# Side-chain replacements in an antibody Fv against fluoroacetyl-CoA thioesterase

The target was fluoroacetyl-CoA thioesterase from Actinomycetes. The binding site lay mostly on β-strands, with loops and part of a helix at its edges, and mixed charged side chains with hydrophobic patches.

Target sequence: MKVQPGLSAEFRVEVGATDTAVAVGSGDVAVLATPRVVALAEHATVLALRGRLSSAQTSVGIEVSVRHRRPSPPGTVLTVAARLAEVDGPRLAFRVVVHDGDLPVADGTIRRTIVDRASFLARAGER

Starting Fv: VH: EVQLVQSGAEVKKPGESLKISCKGSGYKFSASHIGWVRQMPGKGLEWMGMININSDIRYYSEKFKVQVTISADKSISTAYLQWSSLKASDTAMYYCARSDGRKHFAYDYWGQGTLVTVSS VL: DIVMTQTPLSLSVTPGQPASISCRSSQSVVGYQGYTELHWYLQKPGQSPQLLIYEASNRFSGVPDRFSGSGSGTDFTLKISRVEAEDVGVYYCMQSKLTQSTFGQGTKVEIK

Folding the sequences together gives this model.
Amino acid sequence: MKVQPGLSAEFRVEVGATDTAVAVGSGDVAVLATPRVVALAEHATVLALRGRLSSAQTSVGIEVSVRHRRPSPPGTVLTVAARLAEVDGPRLAFRVVVHDGDLPVADGTIRRTIVDRASFLARAGER
Amino acid sequence: EVQLVQSGAEVKKPGESLKISCKGSGYKFSASHIGWVRQMPGKGLEWMGMININSDIRYYSEKFKVQVTISADKSISTAYLQWSSLKASDTAMYYCARSDGRKHFAYDYWGQGTLVTVSS
Amino acid sequence: DIVMTQTPLSLSVTPGQPASISCRSSQSVVGYQGYTELHWYLQKPGQSPQLLIYEASNRFSGVPDRFSGSGSGTDFTLKISRVEAEDVGVYYCMQSKLTQSTFGQGTKVEIK
């Protein structure tokens, strides 16, 4: 139960009306918003780490680099996947992909870092 | 029509390697997942793992993770299950099955099975 | 791993009578966006498994309407309203949450 390259997760999501650029305020068209693609991809990185951290640990996102290649109108069903590609101490680099069947929708890299949960929350509360 | 056709029965000895195949036709192979399921003689179904054909991301049951390798060659619409060193306890029927990546992870079409017999 | 437990493991049914098979999961099989990752298969004697019900309650194409699925969360039921001779075989539930599937032990259905 260790954090090592190759950890992966995948889930399906149907694009809803509330996921669109017009709905979230990131544009004026009714297709999947790029910020929502990022949120979905980050969720896949969290799923890839399920059961791999101690109860005293969590992970936090620190960098996102995602290309959003294809518009997805409401009703589109996407697969969202993440694979842990690199581990450097507490720093994790994930490859993320989003597909509509075999059609690429988005891809990129998301970085997370493993932190002590209590210390992180205490520090976030400090000025 | 959707079909999954598996390679023929195998009779092997312990320690030998083996690679069995599952060829898909009648649908867009690259848009699917292929799962592998073991059924030991007289026993129930066991999920071994799955491959997302398009991304090449592979998912394994913890039980089988170090025992088998799942792979695919999408240029010939074929998925593979392979062992580097067979054991007598690997004697079983092995099924491939697909799921449609656009709907759900249920296995809607299944291969006919490949019987693998491993004996001294 | 999510453990799937079926009851009963064996069922002997008079033709034309109803049958009911229970499947319980050790944790919720509800996935992202609330979809239930629970499916039912039938393996007839000497055959490959075939999909009956996907996502708890949806009949797969070509499956007779005497088959129905229900349940939520961790408790699921497959019902056959009137068992026919062709329904003999082993019924399996399977969860597919987070691409880590597991099968139940199977329920053998026989005609008496």

Binder residues carry the prefix HC (heavy chain) or LC (light chain), and unprefixed residues belong to the target. Numbering is sequential along each chain. Every structure and every effect on binding came from a computational prediction of the interface, and none was measured.

In the starting model, HC His33, HC Asn52 and HC Tyr59 hydrogen-bonded to target Glu10, while HC Phe105 lay against Arg12. HC Lys28 and HC Arg102 formed salt bridges with target Asp102 and Asp100, respectively. LC Tyr32 rested among Phe11, Val13, Leu40 and His43, and LC Leu98 met Leu47 and Arg50. Each mutant was compared with the baseline, meaning the best design up to that point.

## HC N52Y

HC N52Y was predicted to render the binder far less potent at binding the target. HC Asn52, in CDR-H2, had hydrogen-bonded to the carboxylate of Glu10. The mutant could not be placed reliably on the target, so its contacts were unknown. A plausible reading is that the ring was too large for a space suited to a short amide. The starting design remained the baseline.

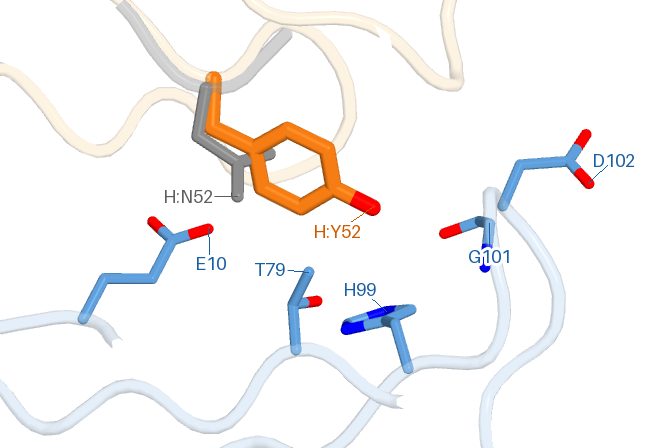
HC N52Y is laid onto the earlier design's pose near target Glu10, Thr79 and His99, with the old side chain gray, the new one orange and target residues blue. In every panel, a dashed line is a polar contact in that particular model; the text counts only contacts that most of the models share.

## LC Q100Y

With LC Q100Y, the modeled binder appeared to bind the target more tightly. The glutamine in CDR-L3 had only grazed Arg50, whereas the tyrosine hydrogen-bonded to the backbone of Ser8. Elsewhere, HC Ile57 gained packing against Arg83, and HC Arg102 against Asp100. The rigid ring may have helped by holding its hydroxyl within reach of the target strand. This mutant became the baseline.

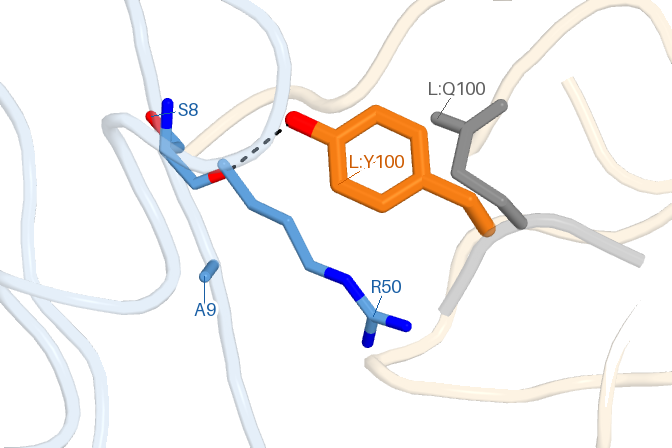
LC Q100Y is shown with target Ser8, Ala9 and Arg50.

## HC K28F

What was modeled in this case was HC K28F, and it appeared to impair binding severely. HC Lys28, in CDR-H1, had lain against Asp102 and paired with its charge. Phenylalanine offered a bulky, nonpolar ring to that acidic loop, and no dependable pose emerged. This mutant alone could not distinguish the cost of losing the charge from that of adding the ring. Lysine was retained.

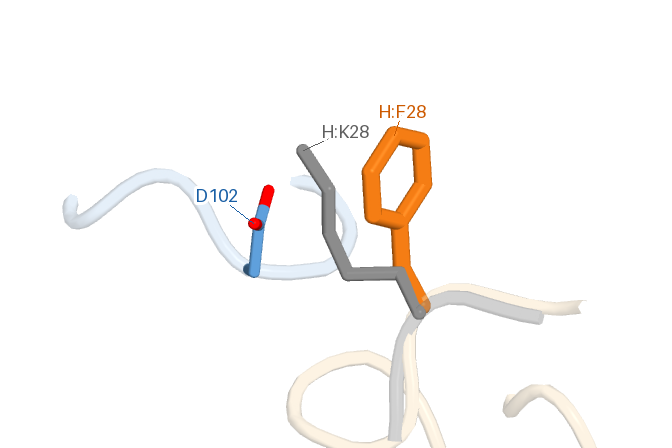
HC K28F is shown with target Asp102.

## HC N54A

HC N54A rendered the binder more potent in predicted binding. The CDR-H2 asparagine had hydrogen-bonded to His99 and the backbone of Asp102, and packed against both residues. Alanine kept the packing without the hydrogen bonds. HC Ser30 also settled against Asp102, while HC Ile57 lost its contact with Arg83.

Burying an amide costs it favorable interactions with water, and the original bonds may not have repaid that cost. A methyl group may also have fitted the loop more easily. The replacement was carried forward.

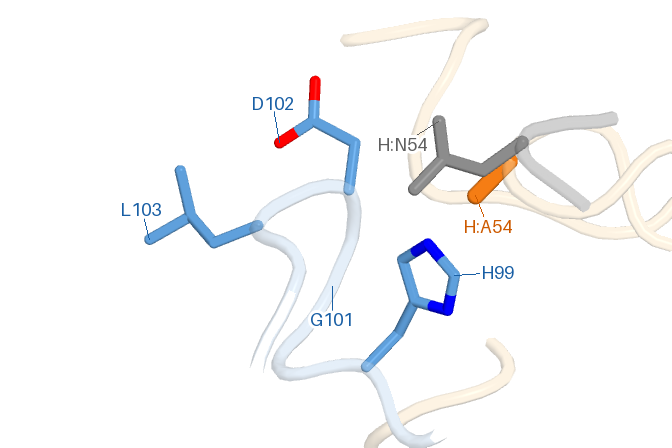
HC N54A is shown with target His99, Gly101 and Asp102.

## LC Q33N

With LC Q33N, the binder was predicted to bind about as tightly as the baseline. The shorter CDR-L1 amide still touched Val13 but lost the hydrogen bond to the Glu14 backbone. HC Arg102 gained a hydrogen bond to the Asp100 backbone and LC Glu37 a salt bridge with Arg12, while LC Gln27 lost its bond to Arg50. These changes may have roughly canceled, and the replacement was not kept.

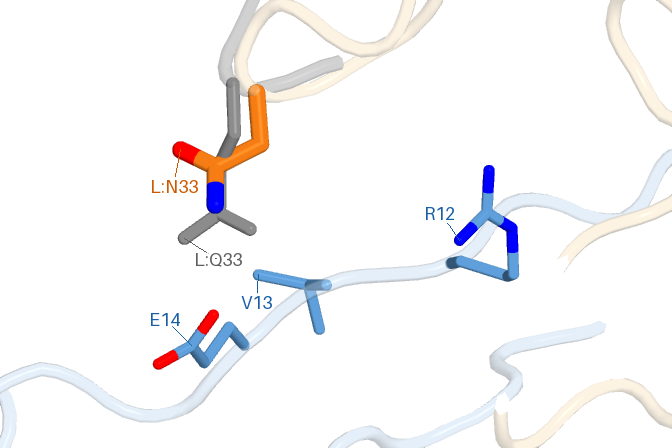
LC Q33N is shown with target Arg12, Val13 and Glu14.

## LC T99S

The replacement modeled here was LC T99S, and it appeared to enhance binding. Serine packed against Glu10 as threonine had, but its CDR-L3 neighbors gained contacts: LC Leu98 formed a backbone-to-backbone hydrogen bond with Glu10, and LC Tyr100 leaned on Arg50. LC Lys97 no longer held its positive charge near Arg50, although LC Gln27 lost its hydrogen bond there. Removing threonine's branching methyl probably let the loop lie closer to the target strand. This mutant became the baseline.

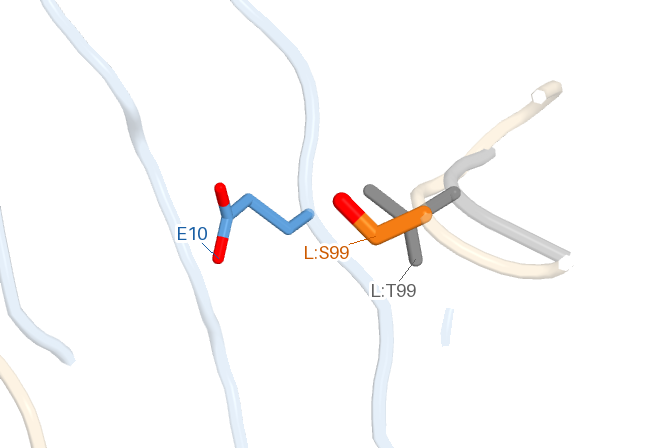
LC T99S is shown with target Glu10.

## LC Y35L

LC Y35L left the binder neither appreciably more nor less potent in computed binding. Both tyrosine and leucine at this CDR-L1 position lay against Arg12, which suggested that an aliphatic side chain could supply the contact about as well as a ring. The baseline kept its tyrosine.

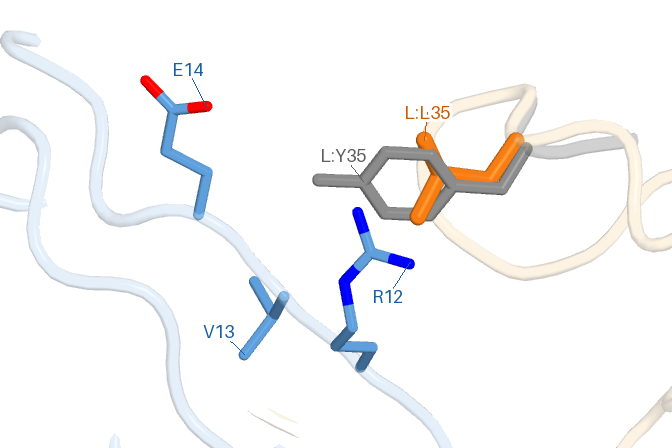
LC Y35L is shown with target Arg12, Val13 and Glu14.

## HC F105V

With HC F105V, the binder was predicted to bind far less tightly. HC Phe105, in CDR-H3, had packed against Arg12, and the valine mutant gave no trustworthy arrangement of the complex. An aromatic face can offer arginine both broad packing and a cation–π attraction, and the short, branched valine probably could not substitute for it. The replacement was dropped.

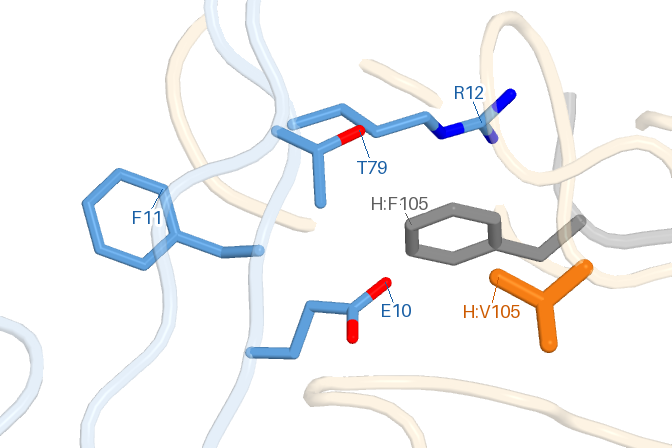
HC F105V is shown with target Glu10, Phe11, Arg12 and Thr79.

## HC S55F

When HC S55F was modeled, it appeared to impair binding greatly. The CDR-H2 serine had only brushed Val97 and His99. Phenylalanine made fuller contact with Val97, and HC Asn52 gained a hydrogen bond to His99. However, HC Ala54 came away from His99, LC Leu98 and LC Tyr100 lost their packing against Arg50, and LC Lys97 again approached that like charge. The ring may have won its local contact by shifting the Fv out of a better overall fit. Serine stayed.

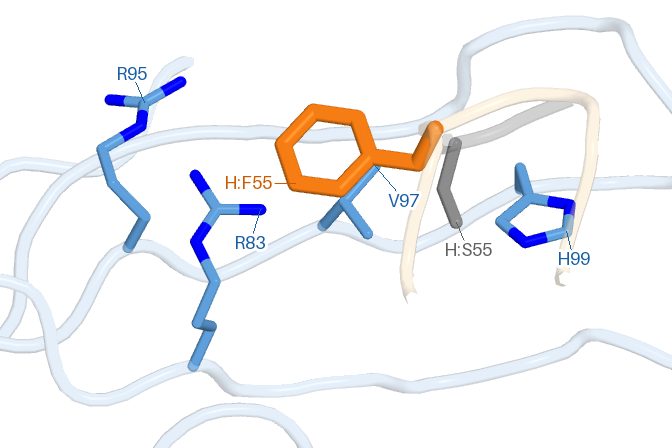
HC S55F is shown with target Arg83, Arg95, Val97 and His99.

## HC R102V and LC Y32Q

Together, HC R102V and LC Y32Q were predicted to render the binder far less potent at binding the target. In CDR-H3, the salt bridge to Asp100 and packing against Gly101 gave way to a hydrogen bond from the valine backbone to Arg12. In CDR-L1, glutamine kept contact with Phe11 and hydrogen-bonded to His43, but lacked tyrosine's packing against Val13, Leu40 and His43. LC Tyr100 also parted from Arg50. The lost charge pair, the reduced hydrophobic coverage or both could have been responsible. Neither replacement was kept.

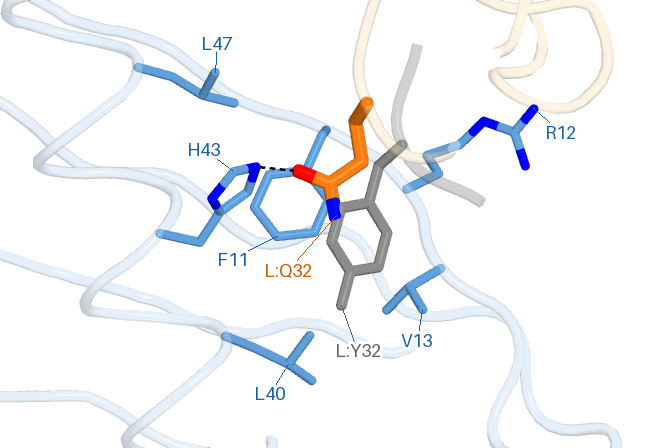
LC Y32Q is shown with target Phe11, Val13, Leu40 and His43.

## LC S99Y

With LC S99Y, the modeled binder appeared to bind less tightly. Tyrosine preserved serine's packing against Glu10 and added a hydrogen bond to it, but the backbone pairing between LC Leu98 and Glu10 disappeared. That pairing had also been absent with threonine, suggesting that bulk here held the loop off the strand. The baseline was unchanged.

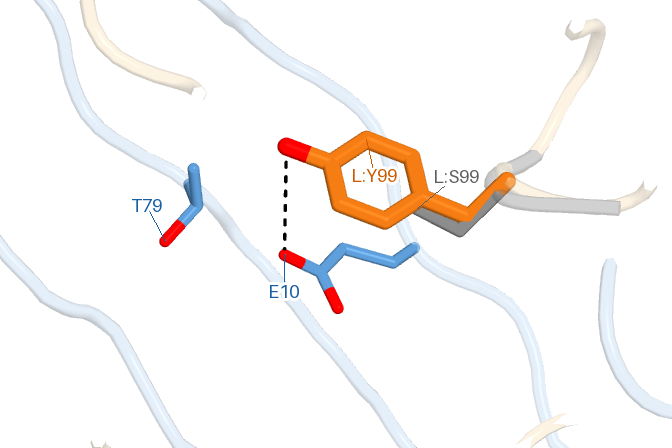
LC S99Y is shown with target Glu10 and Thr79.

## LC K97L and LC S99G

What was modeled in this case was LC K97L with LC S99G, and the pair appeared to enhance binding. LC Lys97 had made no consistent target contact, and leucine only skimmed Arg50. Glycine kept just a trace of serine's contact with Glu10. HC Ile57 regained its packing against Arg83, while LC Tyr100 lost its own against Arg50.

These contacts did not readily explain the gain. Removing a positive charge near Arg50 or freeing the CDR-L3 backbone might have helped, but neither replacement was examined alone. Both entered the baseline.

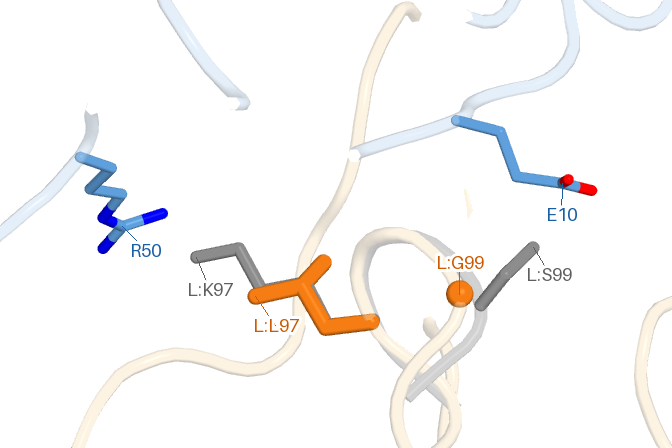
LC K97L and LC S99G are shown with target Glu10 and Arg50.

## HC K28T

HC K28T rendered the binder about equally potent in predicted binding. Threonine gave up the salt bridge and scarcely reached Asp102, and HC Ile57 lost contact with Arg83. The salt bridge therefore seemed dispensable in this background, so the earlier penalty for phenylalanine more likely arose from its ring. The baseline retained lysine.

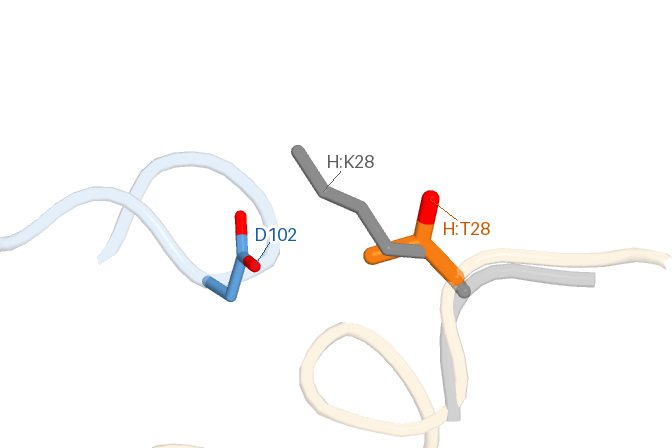
HC K28T is shown with target Asp102.

## LC Y35N

With LC Y35N, the binder was expected to bind about as tightly as before. Asparagine made only marginal contact with Arg12, where tyrosine had packed. The salt bridge from LC Glu37 to Arg12 was also lost, as was the contact of HC Ile57 with Arg83. Taken with the leucine mutant, this suggested that LC Tyr35 contributed little, although the contacts did not show why the other losses were tolerated. The replacement was not adopted.

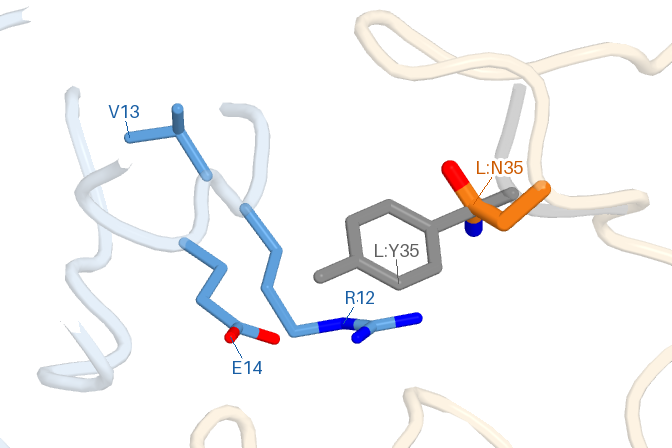
LC Y35N is shown with target Arg12, Val13 and Glu14.

## The design combining HC N54A with LC K97L, T99G and Q100Y

The best design overall carried these four replacements, with LC Gly99 reached by way of serine. Its predicted binding was far better than that of the starting Fv, and its interface was modeled with confidence.

Final Fv: VH: EVQLVQSGAEVKKPGESLKISCKGSGYKFSASHIGWVRQMPGKGLEWMGMINIASDIRYYSEKFKVQVTISADKSISTAYLQWSSLKASDTAMYYCARSDGRKHFAYDYWGQGTLVTVSS VL: DIVMTQTPLSLSVTPGQPASISCRSSQSVVGYQGYTELHWYLQKPGQSPQLLIYEASNRFSGVPDRFSGSGSGTDFTLKISRVEAEDVGVYYCMQSLLGYSTFGQGTKVEIK

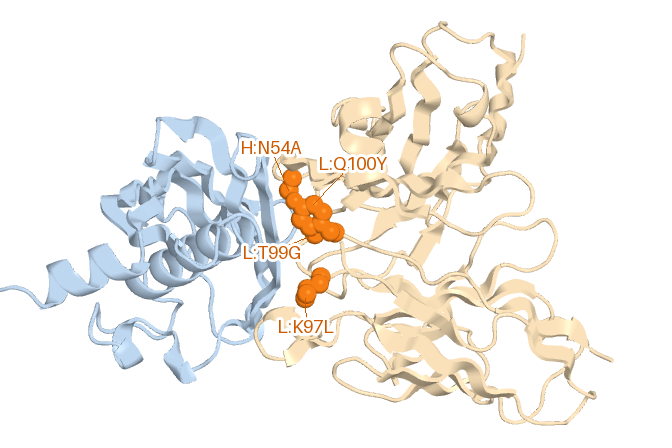
The whole final complex is shown with the target pale blue, the binder pale orange and the side chains that differ from the start as orange spheres.

## What this target wants from a binder

The predictions favored hydrogen-bond donors around target Glu10, supplied by HC His33, HC Asn52 and HC Tyr59, and an aromatic face at HC Phe105 against Arg12. They also favored keeping the ring of LC Tyr32 on the patch around Phe11 and the positive charge of HC Arg102 beside Asp100, although these two were only replaced together.

In CDR-L3, the preferred arrangement had LC Tyr100 reaching the Ser8 backbone and a small residue at LC position 99, which went with backbone pairing between LC Leu98 and Glu10. Glycine there did best in combination with the uncharged LC Leu97. Near target His99, the models preferred the small HC Ala54 and HC Ser55. LC positions 33 and 35 tolerated the replacements tried, and HC position 28 accepted threonine.

The predictions disfavored introducing large aromatics at HC positions 28, 52 and 55 or LC position 99. An added local contact did not pay when the surrounding fit was lost.